# Mutating a minibinder against a TssQ family lipoprotein

The target is a TssQ family T6SS-associated lipoprotein from Oxalobacteraceae.

Target sequence: MKYFYFSRLAKTCIFALASVLLLGCDTAPKSTATKTPAKAKESKTATSSSETTAPVSATANPTSASAAASTVTASNSAADAQALKDGVLLYNNGDYNGAIKLLGSPAIVTSKNKAIKLDALKYSAFSYCVTAKAQLCRQQFDRAFKLDPNFKLSTAEIGHPIWGPEFSRSKTAQTK

Starting minibinder: SDLSPDEEIQYLYMMEDLMEELKARGASPEAVDRLAERLLALYEQNPEAFKRVLEAMMKKLAKD

Folding the sequences together gives this model.
Amino acid sequence: MKYFYFSRLAKTCIFALASVLLLGCDTAPKSTATKTPAKAKESKTATSSSETTAPVSATANPTSASAAASTVTASNSAADAQALKDGVLLYNNGDYNGAIKLLGSPAIVTSKNKAIKLDALKYSAFSYCVTAKAQLCRQQFDRAFKLDPNFKLSTAEIGHPIWGPEFSRSKTAQTK
Amino acid sequence: SDLSPDEEIQYLYMMEDLMEELKARGASPEAVDRLAERLLALYEQNPEAFKRVLEAMMKKLAKD
């Protein structure tokens, strides 16, 4: 019944070493009076324009991917669903590195919710592919197929010129 | 030695694979869950230490 005693590693000693090594070197003398009234600030840019505020169109509400899966066991850690939502939002805003970080966060990676994990793998793959990390992109698709052999992209997603080829390679690798 | 965000994520997925492998080798789910919790705490405190511990565990399993 003894499994793993590596946890005796005691986090104690590791902590002390890593601090403070990278102090900036330039300790400027300080004591500089900061009493300079600004005297600048005369910008006379006249930009009067009434904007054509486009009427906001109801772009789909992005909700609910999780609703379908939760019929049964609500084992939700709100953290996994929140991380997925925020990661997809970063992806939609073009912050691909931020999306990758959230979509690969511990809350998602260890989630028991397969649908959340699949969506996170999908959007991570998209983010890796569009940032020219094709190897990591394919790796995410491979993980998705391992988790669910019937994993698919939607019709809007499957023909994409950047990740479509990587998805196809990952899918083909499963059938051999 | 800098651990990029991409590498951190890869090690998190390697941890998941390790947990599944330990269960397949007969470790109880409860013991695996406790180990995962401790590894995650280590990850939050020191990702490089997390990486090293994970690599050591993978080497041990590969030796079997």

Every structure here, and every gain, loss or lack of change, is a computational estimate rather than a measurement.

## The binder's periphery and the target's Q139

Mutant 1 makes two mutations in the starting binder: P29E in helix 2 and D64Q at the C-terminus. Neither old residue has a stable contact with the target. Predicted affinity is higher, so this mutant becomes the running best. The binder settles into a different pose, with Q64 grazing the target's A16 and E29 still making no lasting contact. So faint a touch does not explain the gain, and neither mutation can be credited separately.

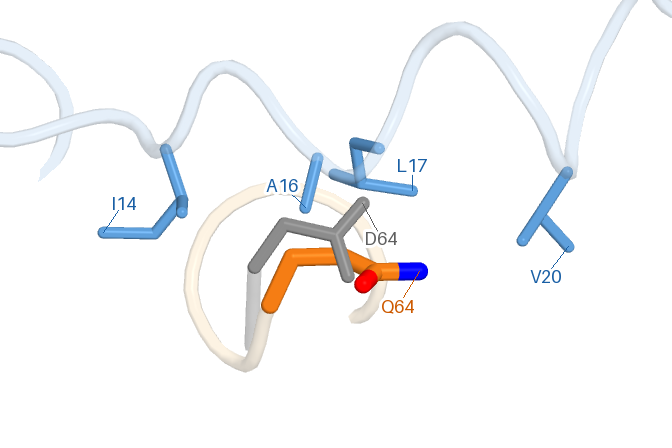
D64Q near the target's I14, A16, L17 and V20, with the old binder overlaid on the new pose; the old side chain is gray, the new one orange and the target's residues blue. Only one of the repeated predictions is pictured each time, with dashes for its possible hydrogen bonds; the text follows the consensus of the predictions, so the two can differ.

Mutant 2 introduces M58P in helix 3, where the methionine rests against the target's F6. Predicted affinity is about the same, and the running best keeps M58. The pose moves, and the proline finds no regular partner. Proline usually disrupts helices, so this tolerance suggests that neither the F6 contact nor the local helix geometry matters much to the modelled interface.

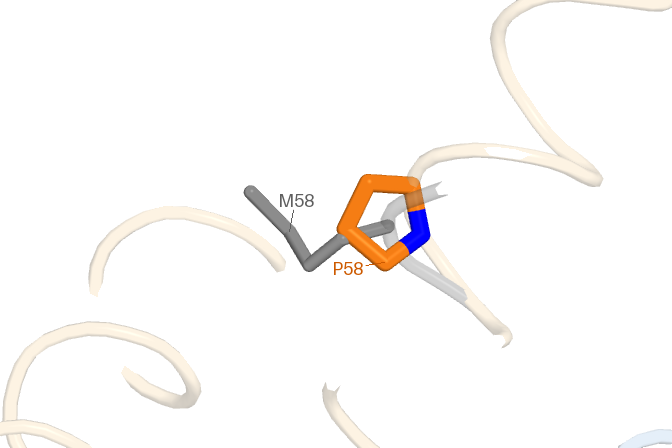
M58P, with the old binder overlaid on the new pose and no target residue near enough to draw.

In mutant 3, the mutation is Q10D in helix 1, replacing a glutamine that hydrogen-bonds to the target's Q139. This is predicted to improve binding, and D10 joins the running best. In the adjusted pose, the aspartate keeps the hydrogen bond and adds a salt bridge with the target's R143. A carboxylate can accept a hydrogen bond while also pairing with a positive charge, which probably makes it a better match here than a neutral amide.

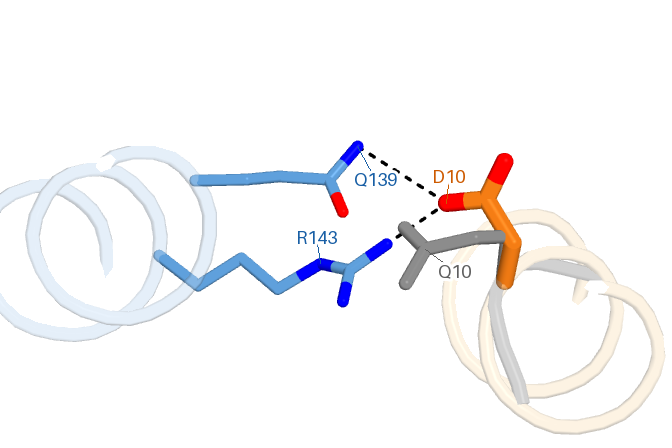
Q10D beside the target's Q139 and R143, with the old binder overlaid on the new pose.

Mutant 4 tries A41R, at a helix 2 position with no consistent target contact. By the model, it is about as likely to bind as the running best, which stays as it is. Although the pose changes, the arginine also fails to engage the target. With no partner to pair with, its extra length and charge seem to count for little.

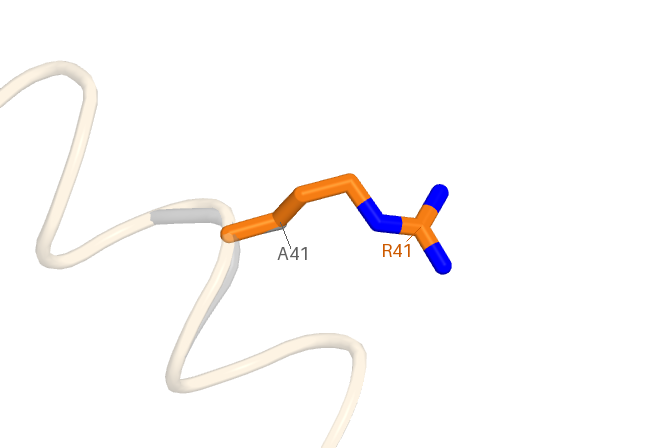
A41R, with the old binder overlaid on the new pose and no target residue close enough to show.

## The target's surface from P106 to T110

Mutant 5 combines A36R and Y43F in helix 2 with M57A in helix 3. Of the old residues, only Y43 has a stable contact, lying against the target's P106. Together the mutations are expected to help, and all three are carried forward.

F43 still lies on the target's P106, suggesting that the ring is enough without the hydroxyl. R36 now packs against the target's T110, and A57 brushes its L17. The changed pose has apparent costs too: R36 sits near the like charge of the target's K112, and the salt bridges from binder E16 to target K117 and from binder D33 to target K112 disappear. The new packing may outweigh these costs, but the gain belongs to the set as a whole.

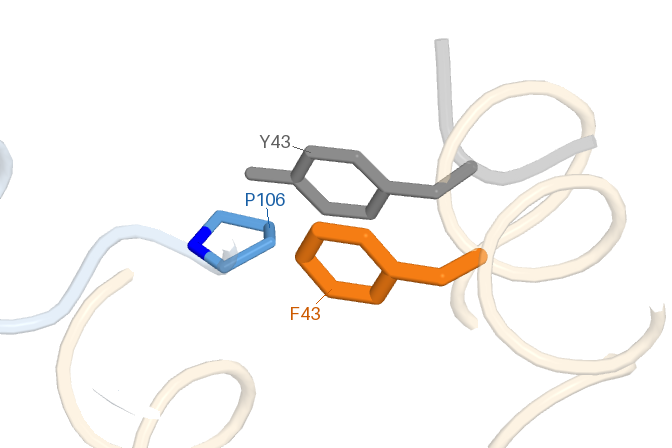
Y43F next to the target's P106.

Mutant 6 carries L12V and Y13Q in helix 1, plus A31V in helix 2. L12 covers the target's P106 and V109, Y13 lies against its V109 and R143, and A31 only skims its I14. The mutant is far less likely to bind, by the model, and is set aside. No reliable pose emerges, so there are no new contacts to read. Shortening the leucine while removing the neighbouring aromatic ring plausibly strips away much of the packing around the target's V109, though A31V could also contribute.

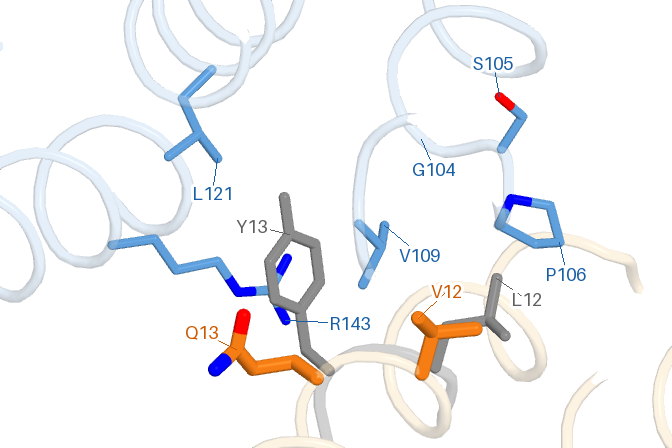
Y13Q and L12V, overlaid on the earlier design's pose, near the target's P106, V109, L121 and R143.

Mutant 7 brings together E16D in helix 1 with R38K and L40A in helix 2. E16 packs against the target's V109 and T110, R38 against its L22, and L40 against its T110. Predicted affinity is much lower, leaving the running best unchanged.

The binder repositions, and all of that packing is lost. D16 instead forms a salt bridge with the target's K117, and binder D33 regains its bridge to the target's K112. These ion pairs apparently cannot replace the lost surface contact. Even swaps that preserve charge can remove packing, since the carbon chains of glutamate and arginine are contact surfaces too.

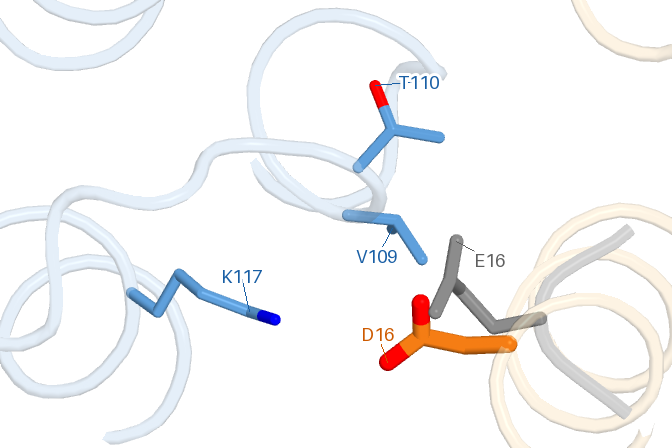
E16D with the target's V109, T110 and K117.

The mutations in mutant 8 are L12E and D17G in helix 1 and L61Q in helix 3. L12 sits on the target's P106 and V109, D17 forms a salt bridge with its K146, and L61 has no persistent contact at this stage. The combination is predicted to impair binding severely and is not kept. The model cannot place this binder with confidence. Likely liabilities include a charge on a nonpolar patch, a missing salt bridge and a flexible glycine within a helix, but their shares cannot be separated.

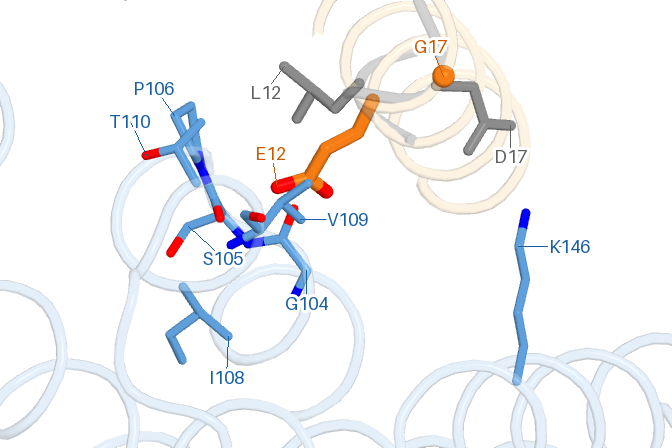
L12E and D17G, overlaid on the earlier design's pose, near the target's P106, V109, T110 and K146.

Mutant 9 changes only L40E, at the helix 2 leucine that rests on the target's T110. This is expected to hurt, so L40 stays. In the altered pose, the glutamate both packs against T110 and hydrogen-bonds to it, and binder D33 again pairs with the target's K112. More polar contacts therefore need not mean a better design. One likely reason is that partly burying a carboxylate costs more in lost hydration than the hydrogen bond repays.

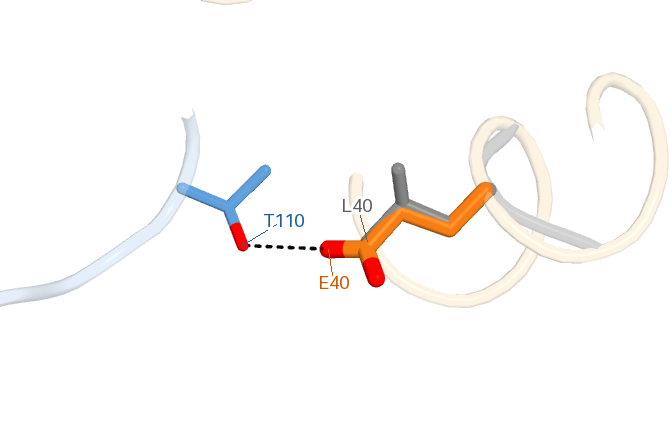
L40E beside the target's T110, with the old binder overlaid on the new pose.

## Helix 1 and the target's I100 to G104

Mutant 10 makes three mutations along helix 1: P5I, L18F and E20D. None of the old residues touches the target consistently. By the model, this mutant is more likely to bind, and it becomes the running best. The pose shifts and I5 packs against the target's K101, while F18 and D20 have no stable target contacts. Isoleucine may extend the interface by covering the nonpolar stem of the lysine, although effects of the other two mutations on the binder's fold cannot be excluded.

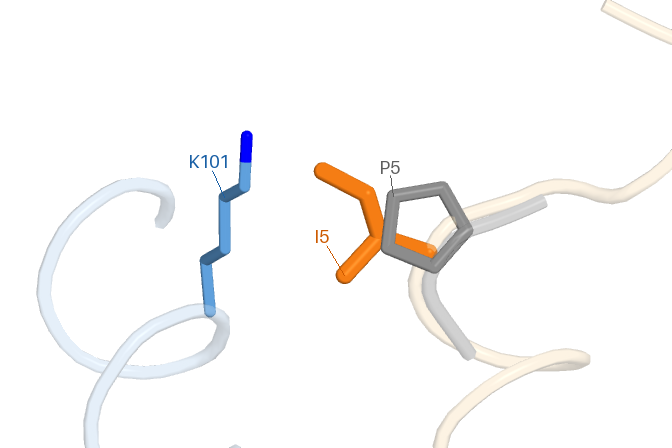
P5I alongside the target's K101.

Mutant 11 has I9L in helix 1, with L39F and L40Y in helix 2. I9 packs against the target's I100 and G104, L40 meets its T110, and L39 has no regular partner. Predicted affinity is far lower, and the mutations are dropped.

With the binder displaced, L9 keeps the target's G104 but loses I100. F39 reaches the target's L21 and Y40 spans its P106 and T110, while binder E16 loses its packing on T110. Leucine may fit less well than isoleucine because it branches farther from the backbone, or the two new rings may push the binder out of register.

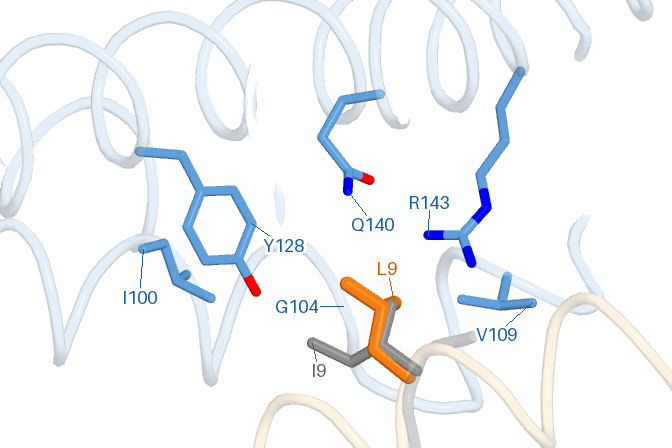
I9L among the target's I100, G104, V109, Y128, Q140 and R143.

Mutant 12 combines I9E and M15S in helix 1 with L61M in helix 3. I9 contacts the target's I100 and G104, M15 grazes its T110, and L61 now lies against its L17. The set is expected to hurt greatly, and the running best stands.

E9 retains the target's G104 and gains a hydrogen bond to its Q140 and a salt bridge with its R143, but loses I100. S15 and M61 make no stable contacts. In the new pose, binder D6 also loses its hydrogen bond to the target's Y128 and its salt bridge with K133. The glutamate may be drawing helix 1 toward new polar partners at the expense of established ones.

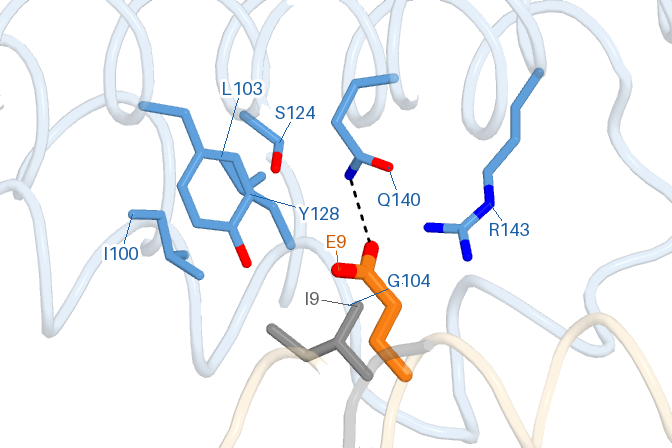
I9E with the target's I100, G104, Y128, Q140 and R143.

Mutant 13 tries I9M and M15W in helix 1, along with A57W in helix 3. Beforehand, I9 sits on the target's I100 and G104, M15 skims its T110, and A57 lightly touches its L17 and L21. These mutations are predicted to impair binding sharply and are not adopted.

M9 packs against the target's G104 and Y128, W57 against its L21, and W15 has no steady partner. The rearranged pose also brings binder F18, R25 and L40 onto the target's I14, F15 and P106, respectively. Despite this added packing, position 9 again loses the target's I100. That loss is shared by all three replacements of I9 and suggests that isoleucine's shape matters, though each came with other mutations.

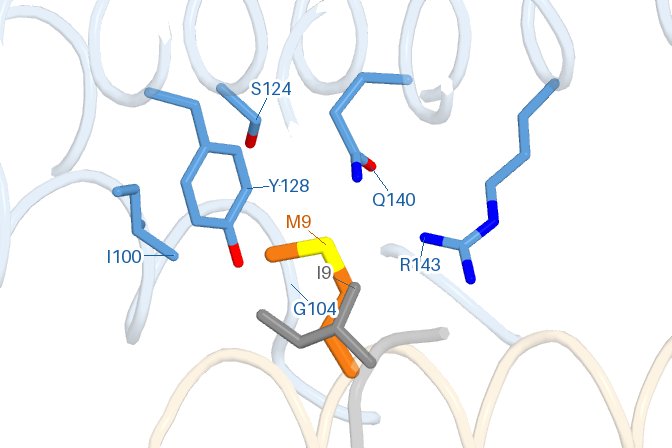
I9M near the target's I100, G104, S124, Y128, Q140 and R143.

## The target's N-terminal helix and P106

Mutant 14 contains L12A in helix 1, A27S in the following loop and R38F in helix 2. L12 covers the target's P106 and V109, A27 brushes its I14, and R38 lies along its L22. By the model, binding is much less likely, so none is retained. The pose changes, with A12 reaching only the target's V109 and both S27 and F38 losing their contacts. Alanine is probably too short to span the patch that leucine covers, and the loss of the target's L22 may add to the damage.

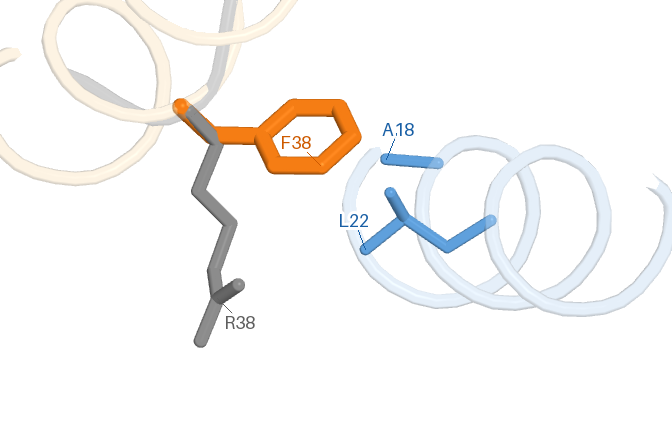
R38F near the target's A18 and L22, with the old binder overlaid on the new pose.

Mutant 15 makes the single mutation V53A in helix 3, where valine has no lasting target contact. Predicted affinity is essentially unchanged, and the running best keeps V53. The pose moves, but alanine makes no stable contact either, so trimming this side chain seems to remove nothing the interface needs.

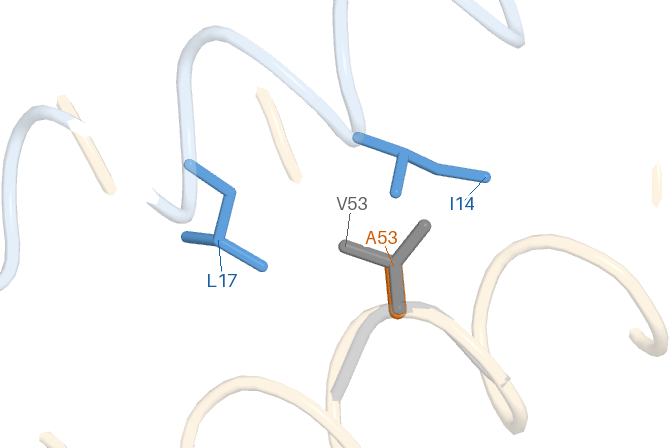
V53A near the target's I14 and L17, with the old binder overlaid on the new pose.

Mutant 16 joins L12A and R25L in helix 1 to L39M in helix 2. L12 rests on the target's P106 and V109, R25 just reaches its I14, and L39 has no stable contact. Predicted affinity is far lower, and the running best is kept. L25 now packs against the target's A10 and M39 against its L21, but A12 again holds only V109. Two mutants with different accompanying mutations thus share both the loss of the target's P106 and a large predicted drop. This points toward L12A, although it is never tested alone.

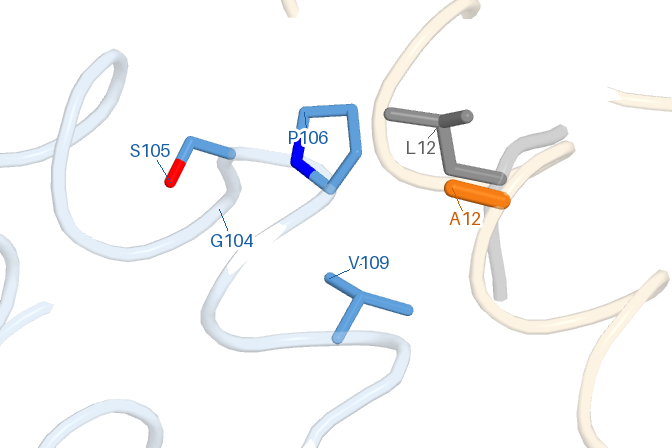
L12A beside the target's G104, S105, P106 and V109.

## The whole interface

The best design overall is mutant 10, which carries P5I, Q10D, L18F, E20D, P29E, A36R, Y43F, M57A and D64Q. Its predicted affinity is far higher than that of the starting binder, and its interface is modelled with confidence.

Final sequence: SDLSIDEEIDYLYMMEDFMDELKARGASEEAVDRLRERLLALFEQNPEAFKRVLEAAMKKLAKQ

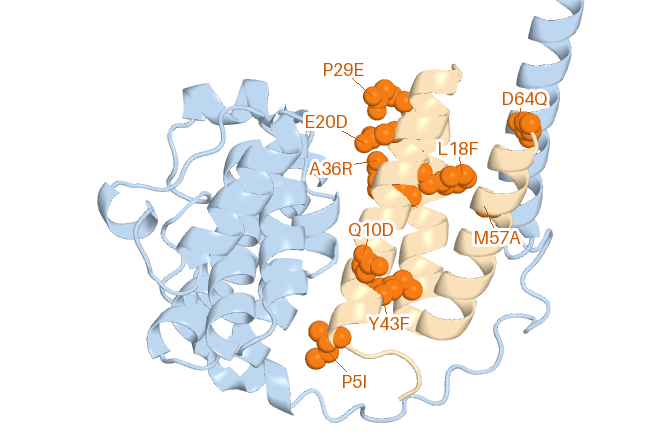
The final complex, with the target pale blue, the binder pale orange and side chains that differ from the start shown as orange spheres.

The predictions favor a closely fitted, largely nonpolar strip along binder helix 1. They favor isoleucine at position 9 against the target's I100 and G104, leucine at 12 across its P106 and V109, and tyrosine at 13 against its V109, L121 and R143. Binder I5 extends the strip to the target's K101, and E16 is long enough to cover its V109 and T110. From helix 2, the model favors a medium-sized nonpolar residue at 40 on the target's T110, with R36 alongside and an aromatic ring at 43 on its P106.

Around this strip, the predictions favor acidic binder residues facing the target's positive charges: D6 with K133, D10 with R143, D17 with K146, and D33, whose bridge is present in the final model, with K112. D6 and D10 also hydrogen-bond to the target's Y128 and Q139, respectively. Among these pairings, only D10 is supported by a single mutation.

Binder L35, R38, K60 and L61 pack against the target's L17, L21 and L22. That stretch resembles a lipoprotein signal peptide, which is normally cleaved off, so these contacts deserve caution.

The predictions argue against shrinking binder L12 or Y13, reshaping I9, or putting charge at positions 9, 12 and 40, although only L40E is tested in isolation. Above all, they favor keeping the central packing over trading it for extra salt bridges or bulkier contacts elsewhere.